# Fitting a minibinder to the helical face of Vsr

A protein surface that mixes greasy and charged side chains asks two things of a binder: cover the hydrocarbon closely, and give any polar group that loses its water a new partner. The target here, the DNA mismatch repair protein Vsr from Actinomycetes, posed that problem with a helical stretch of valines and tyrosine set among aspartates, glutamines and arginines.

Every structure and binding outcome below was computed, and none was measured.

The target sequence: MRRTRRSGTAPEIALRRALHRRGLRFLVDVAAPGTNRRRRVDVLLRGARIALFIDGCFWHSCPEHGRVPKRNHDWWQVKLYGVVVRDRDTDAQLSSAGWLVVRVWEHDDPEEAADRIAALVRARRAKAPNPRTLGAGG

The starting binder, a 93-residue minibinder: PPLAYVPGEPLTKAELLAMAAFLVTIVNKPEEERKRLIREAAKDPVKGIYLKQLTKEEEKERLIKLLREMEISERTIEAVKKLLEEFKKALSQ

In the starting model, the binder's first helix lay along the target's V78, Y81, V84 and R88. A second patch, binder residues 70 to 76, reached the target's V85, R86 and D89 and the loop carrying R38 and R39. Mutations always refer to the binder, and each variant was built on, and compared with, the best design so far.

## 1. L17F

Introducing L17F gave a large decline in predicted binding. The leucine, in the binder's first helix, had rested against the target's V78, whereas the phenylalanine variant could not be placed reliably on the target. Both side chains are hydrophobic, so the likely trouble was shape: a rigid ring needs room that a leucine does not.

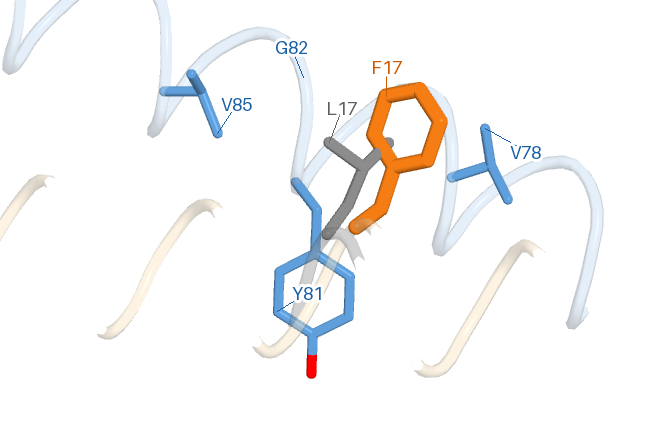
L17F near the target's V78, Y81, G82 and V85, with the old side chain in gray, the new one in orange and target residues in blue. Only one of the repeated predictions is pictured each time, with dashes for its possible hydrogen bonds; the text counts only contacts that most of the models share.

## 2. A14G/A20L/V24F/M70L

The A14G/A20L/V24F/M70L variant's predicted affinity sank far below that of the best design so far. Binder M70 had covered the target's G82 and V85, with a backbone hydrogen bond to R86, and V24 had leaned on the target's R88. The two alanines had made only glancing contact. No dependable complex emerged, and added bulk, a branched replacement for methionine or a helix-loosening glycine could each have contributed.

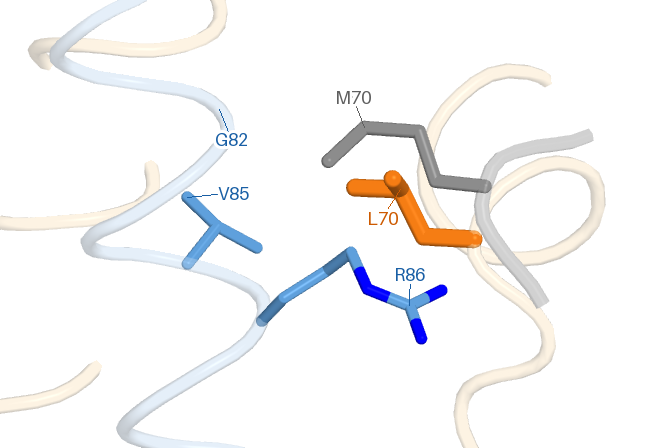
M70L beside the target's G82, V85 and R86.

## 3. A14L/I72F

With A14L/I72F, the target was predicted to be held far more weakly. Binder I72, in the loop between helices 4 and 5, had nestled against the target's V85, R86 and D89, while A14 had skimmed the surface around V78. Both positions grew, and the binding arrangement became uncertain. Crowding was plausible, though neither mutation could be singled out.

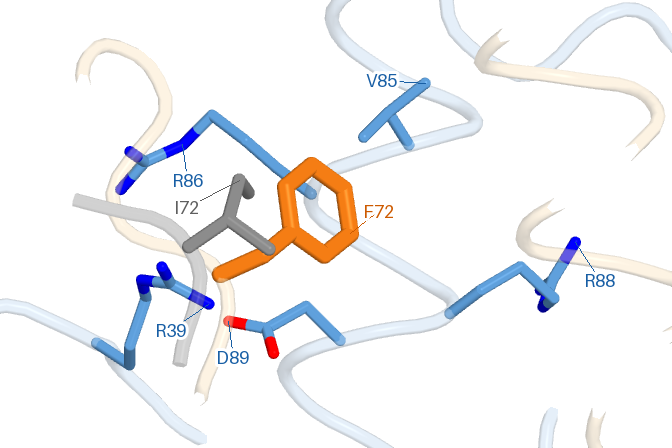
I72F, laid onto the earlier design's pose, near the target's V85, R86 and D89.

## 4. S73A/R75K

When introduced into this binder, S73A/R75K severely impaired modelled binding. Binder S73 had hydrogen-bonded to the target's D89 through both backbone and side chain, and had touched Q93. R75 had only brushed the target's S96. The variant had no trustworthy placement. Alanine lacks the hydroxyl that partnered the aspartate, making it the likelier culprit, but it was not tested alone.

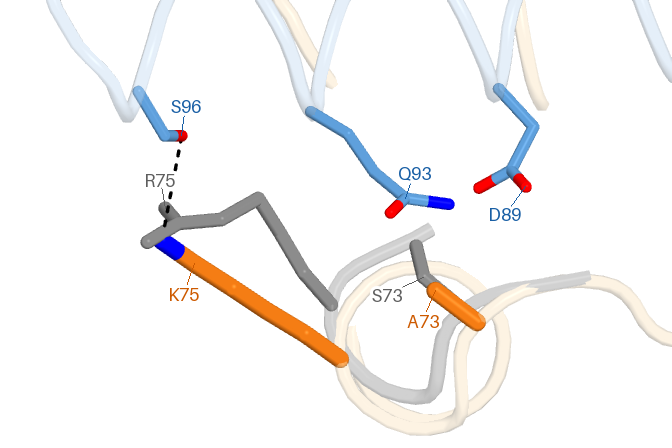
S73A and R75K with the target's D89, Q93 and S96.

## 5. K13R/A21K/I72T/R75Q

The computed verdict on K13R/A21K/I72T/R75Q was much worse binding. Binder K13 had lain against the target's V78, A21 against V84 and I72 against V85 and its neighbors, with R75 at the fringe. The new complex was too uncertain to read. Putting a charge at 21 and a hydroxyl at 72 may have spoiled the hydrophobic contacts there.

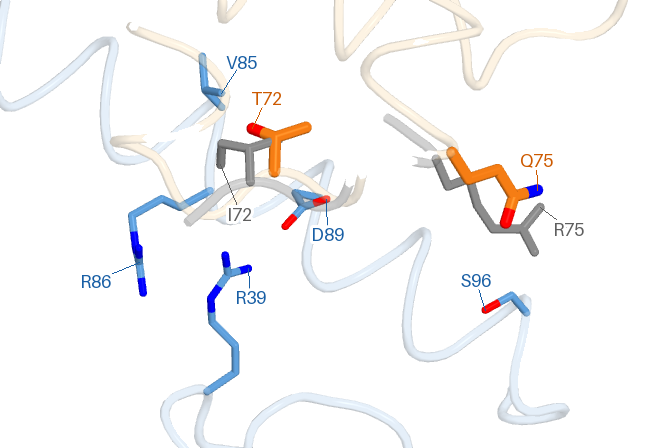
I72T and R75Q, laid onto the earlier design's pose, near the target's V85, R86, D89 and S96.

## 6. R75I

Introducing R75I brought an improvement in predicted binding. Where the arginine in helix 5 had grazed the target's S96, isoleucine lightly touched A92, Q93 and S96. Elsewhere, binder K13 lost its contact with the target's V78, and I72 its contact with R86. These small shifts did not explain the gain, although shedding a positive charge near an arginine-rich target may have helped. R75I was carried forward.

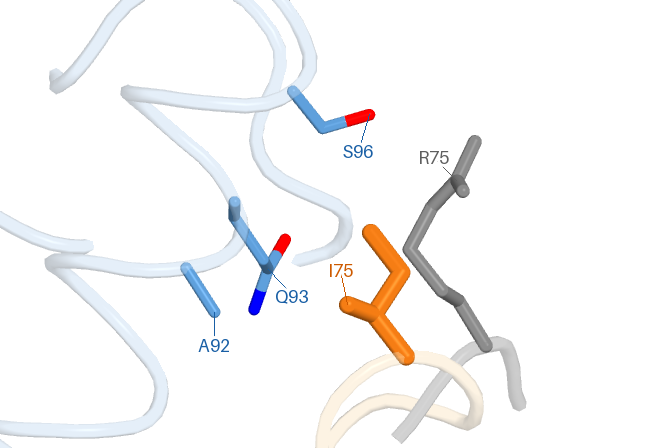
R75I opposite the target's A92, Q93 and S96.

## 7. A14T/A18M/V24I/I72A

The A14T/A18M/V24I/I72A variant's computed affinity fell far below that of the best design so far. T14 and M18 met the same target residues as the alanines had, and I24 added the target's D89 to its contacts with V85 and R88. A72, however, lost the target's V85 and scarcely reached D89, and binder T76 no longer sat snugly against that aspartate. Hollowing out position 72 seemed the likeliest cause, though it was not isolated.

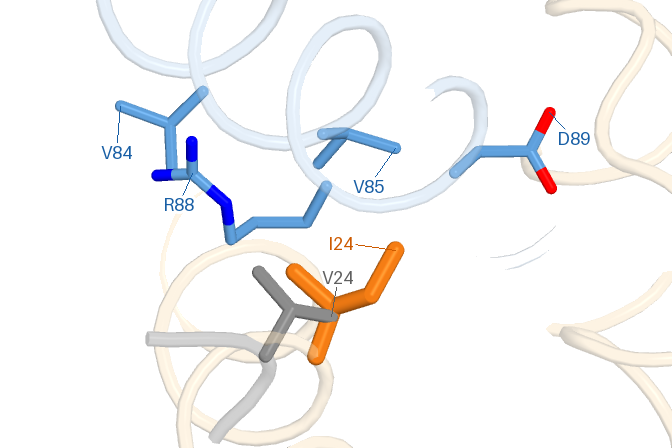
V24I among the target's V84, V85, R88 and D89.

## 8. K29Q/I72L

With K29Q/I72L, the target was expected to be held more weakly. Binder position 29 made no lasting contact before or after. Leucine at 72 kept isoleucine's contacts with the target's V85 and D89, and binder L17 even gained one with G82. The contacts therefore left the decline unexplained. Isoleucine's branching close to the backbone might suit this loop better, but K29Q could also have mattered.

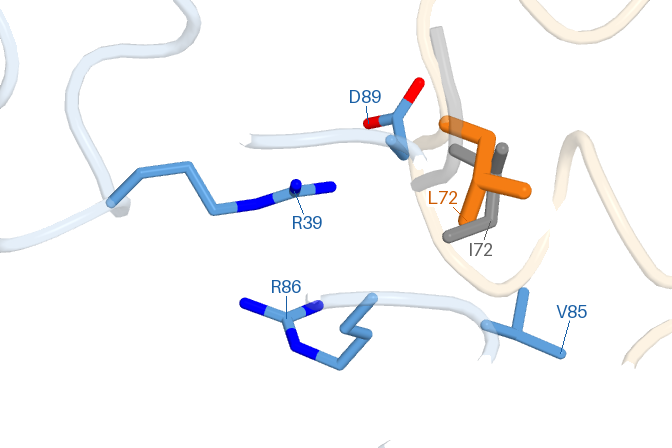
I72L beside the target's V85, R86 and D89.

## 9. V6W/L17W

In this binder, V6W/L17W greatly impaired predicted binding. V6 had no regular contact with the target, while L17 now lay lightly over the target's V78, Y81 and V85. With the tryptophans, no convincing docked structure remained. This echoed L17F and suggested limited room for a ring at 17, although V6W may have shared the blame.

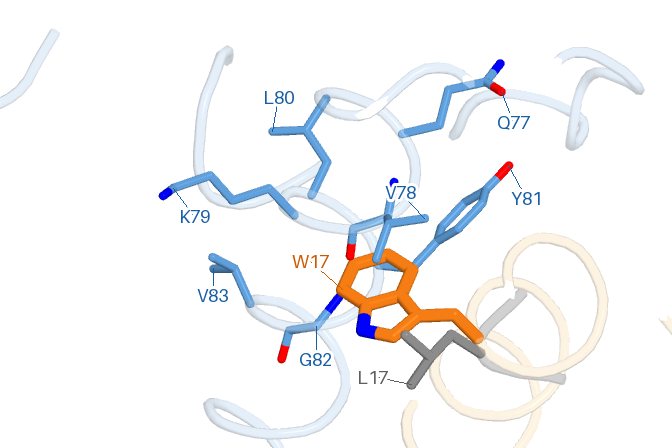
L17W, laid onto the earlier design's pose, near the target's V78, Y81 and G82.

## 10. A21E

The modelled verdict on A21E was sharply worsened binding. The binder's alanine had set its methyl group against the target's V84, and with glutamate the complex could no longer be modelled with confidence. A longer, charged side chain probably fitted poorly against the valine, which offers nothing to replace a carboxylate's water.

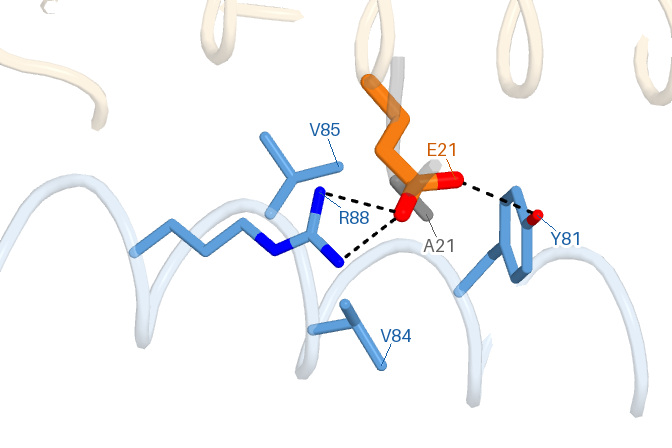
A21E facing the target's Y81, V84, V85 and R88.

## 11. A14K/E33I

Introducing A14K/E33I gave an improvement in predicted binding. Alanine at 14 had only skimmed the target's V78 and Y81. Lysine lay along D74, Q77, V78 and Y81, forming a salt bridge with D74 and a hydrogen bond to Q77, and binder K13 regained the target's V78.

Lysine suits such a mixed patch, since its hydrocarbon stem can cover greasy surface while its charged tip reaches polar partners. Position 33 stayed off the interface, so A14K was the more plausible source of the gain, though it was not isolated. Both mutations were kept.

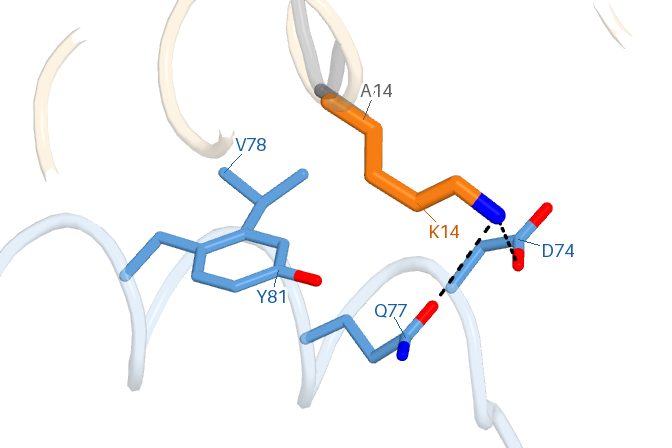
A14K alongside the target's D74, Q77, V78 and Y81.

## 12. K14Y/V24I/L67M/I72V

The K14Y/V24I/L67M/I72V variant's predicted affinity dropped far below that of the best design so far, and its position on the target was unresolved. Tyrosine could not reproduce K14's salt bridge to the target's D74. The other mutations reshaped binder residues that had all bordered the target's V85, L67 only marginally. Either disturbance might have been costly.

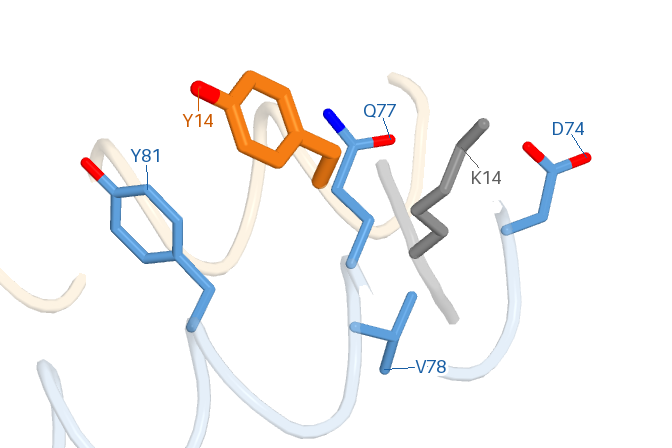
K14Y with the target's D74, Q77, V78 and Y81.

## 13. K14V/L17W/S73R/T76Y

With K14V/L17W/S73R/T76Y, the target was predicted to be held much more weakly, and no reliable complex was found. The variant removed the charge facing the target's D74 and put a ring where L17 had met V78 and Y81. It also replaced both small hydroxyl residues, S73 and T76, that had hydrogen-bonded to the target's D89. The damage could not be apportioned.

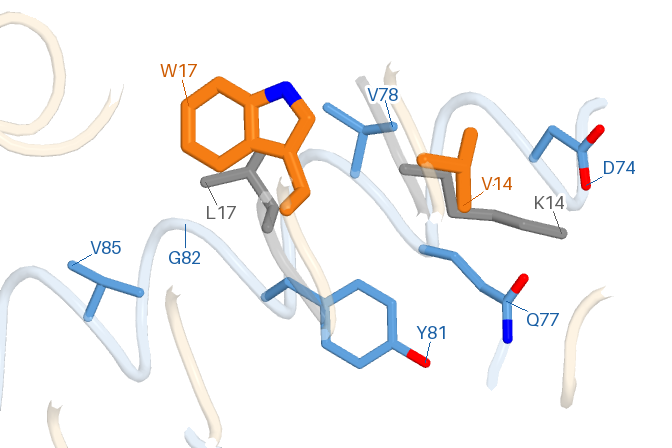
K14V and L17W, laid onto the earlier design's pose, near the target's D74, Q77, V78 and Y81.

## 14. V24K/I75L

When introduced together, V24K/I75L heavily impaired computed binding. Binder V24 had sat against the target's V85 and R88, and I75 had brushed A92, Q93 and S96. The variant lacked a credible binding geometry. A lysine beside the target's arginine could have brought charge repulsion, although a contribution from I75L was not excluded.

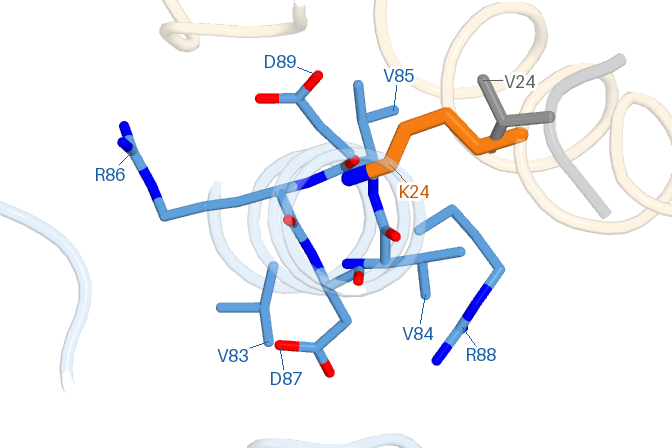
V24K, laid onto the earlier design's pose, near the target's V84, V85, R88 and D89.

## 15. S73K

The predicted verdict on S73K was far worse binding. Lysine might seem a natural partner for the target's D89, but serine had held that carboxylate at close range, through backbone and hydroxyl, while touching Q93. With lysine, the docking became doubtful. Together with the earlier alanine and arginine variants, this suggested that a short hydrogen-bond donor mattered more here than opposite charge.

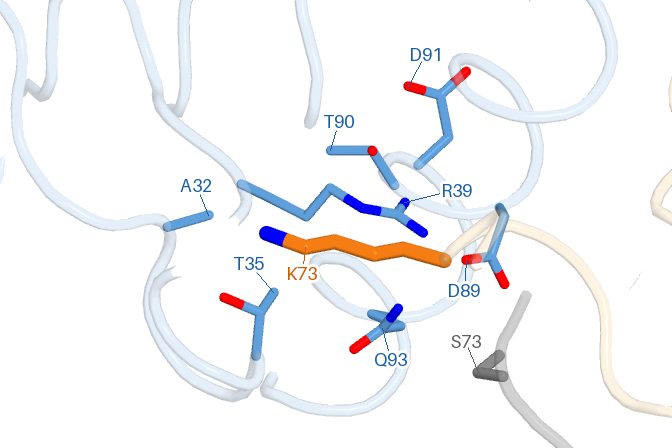
S73K, laid onto the earlier design's pose, near the target's R39, D89 and Q93.

## 16. A21I/I72K

Introducing A21I/I72K produced a steep decline in predicted binding, with no well-defined complex. Binder A21 had been tucked against the target's Y81 and V84, and I72 against V85 and D89. Isoleucine at 21 kept the hydrophobic character but added bulk, so crowding could account for every replacement tried there. Lysine at 72, though, also put a charge beside a valine and might have done the harm.

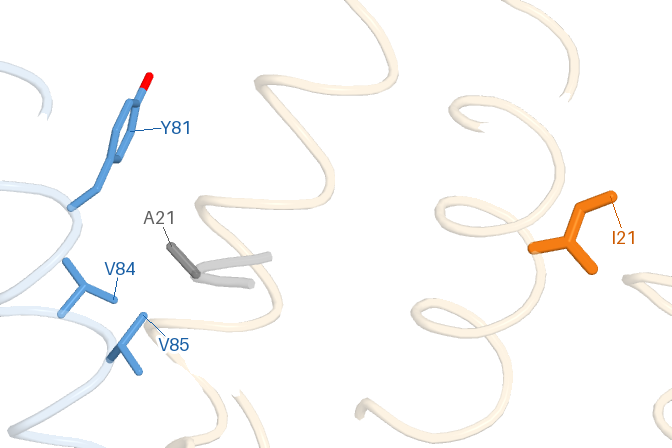
A21I, laid onto the earlier design's pose, against the target's Y81, V84 and V85.

## 17. E9K/V27I/I49G/E71D

The E9K/V27I/I49G/E71D variant's predicted affinity rose above that of the best design so far. Only binder position 71 made steady contact with the target. Glutamate there had lain against the target's R38 and formed a salt bridge with it. The shorter aspartate gave that up and hydrogen-bonded to N36, keeping the backbone bond to R39.

Aspartate's lower flexibility may have suited this meeting of loops, but the other mutations could have acted through the binder's fold or charge. All four were carried forward.

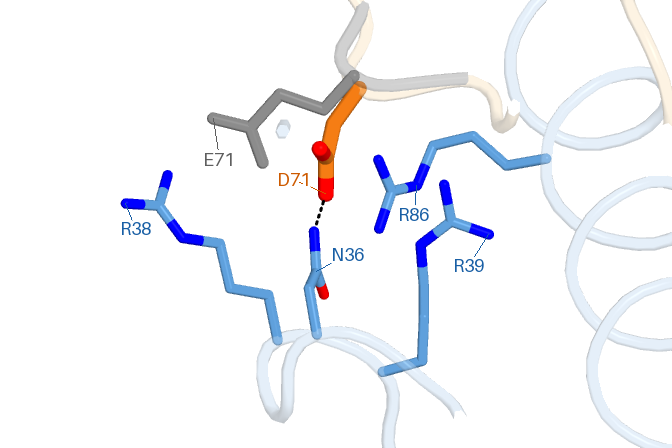
E71D beside the target's N36, R38, R39 and R86.

## 18. P1N

With P1N, the target was expected to be held about equally tightly. The binder's terminal proline had flanked the target's H73, D74 and Q77 with only faint contact, and asparagine made no lasting contact at all. Binder K14 also lost its hydrogen bond to the target's Q77, at no evident cost. The mutation was not kept.

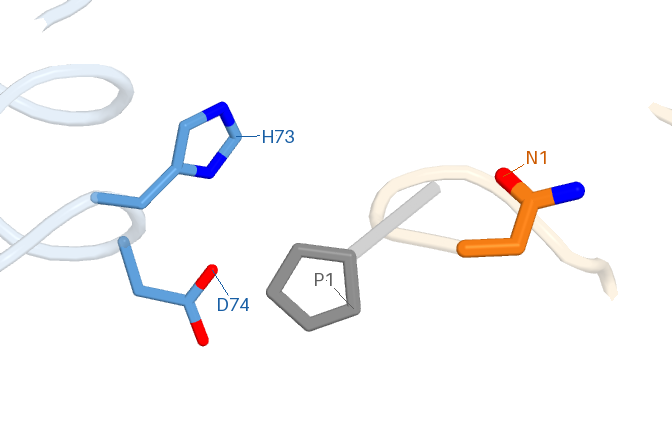
P1N near the target's H73 and D74.

## What this target wants from a binder

The best design overall was variant 17, carrying E9K/A14K/V27I/E33I/I49G/E71D/R75I. It had a confidently modelled interface and was predicted to bind far better than the starting design.

Its sequence: PPLAYVPGKPLTKKELLAMAAFLVTIINKPEEIRKRLIREAAKDPVKGGYLKQLTKEEEKERLIKLLREMDISEITIEAVKKLLEEFKKALSQ

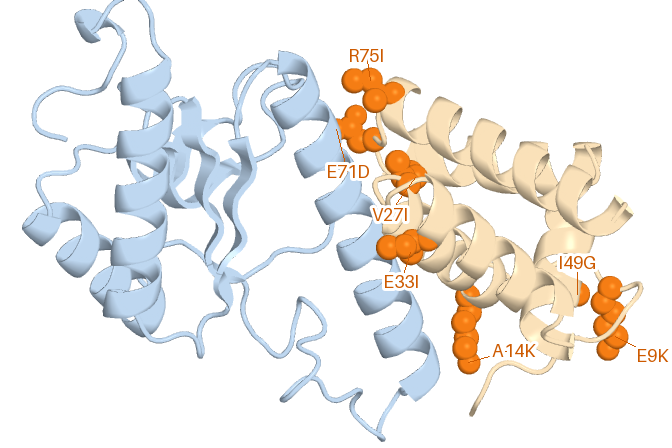
The whole final complex, with the target in pale blue, the binder in pale orange and side chains that differ from the start as orange spheres.

Along the binder's first helix, the predictions favored compact aliphatic side chains: L17 over the target's V78 and Y81, A18 and A21 against Y81 and V84, and V24 by V84, V85 and R88. At the polar end of that strip, they favored lysine at 14, reaching the target's D74 and Q77, with K13 resting on V78.

In the second patch, the favored design used M70 and I72 to cover the target's V85, and the small hydroxyl residues S73 and T76 to hydrogen-bond to D89. Aspartate at 71 paired with the target's N36 and the backbone bond to R39 persisted, though that mutation's own benefit was unproven. At the rim, isoleucine at 75 was preferred to arginine, the only gain traced to a single mutation.

The predictions argued against aromatic rings at 17, bulk or charge at 21, and a long basic residue at 73. Every variant that replaced I72 also fared worse, though always with other mutations present. Overall, they favored keeping the closely fitted center and seeking gains around its edges.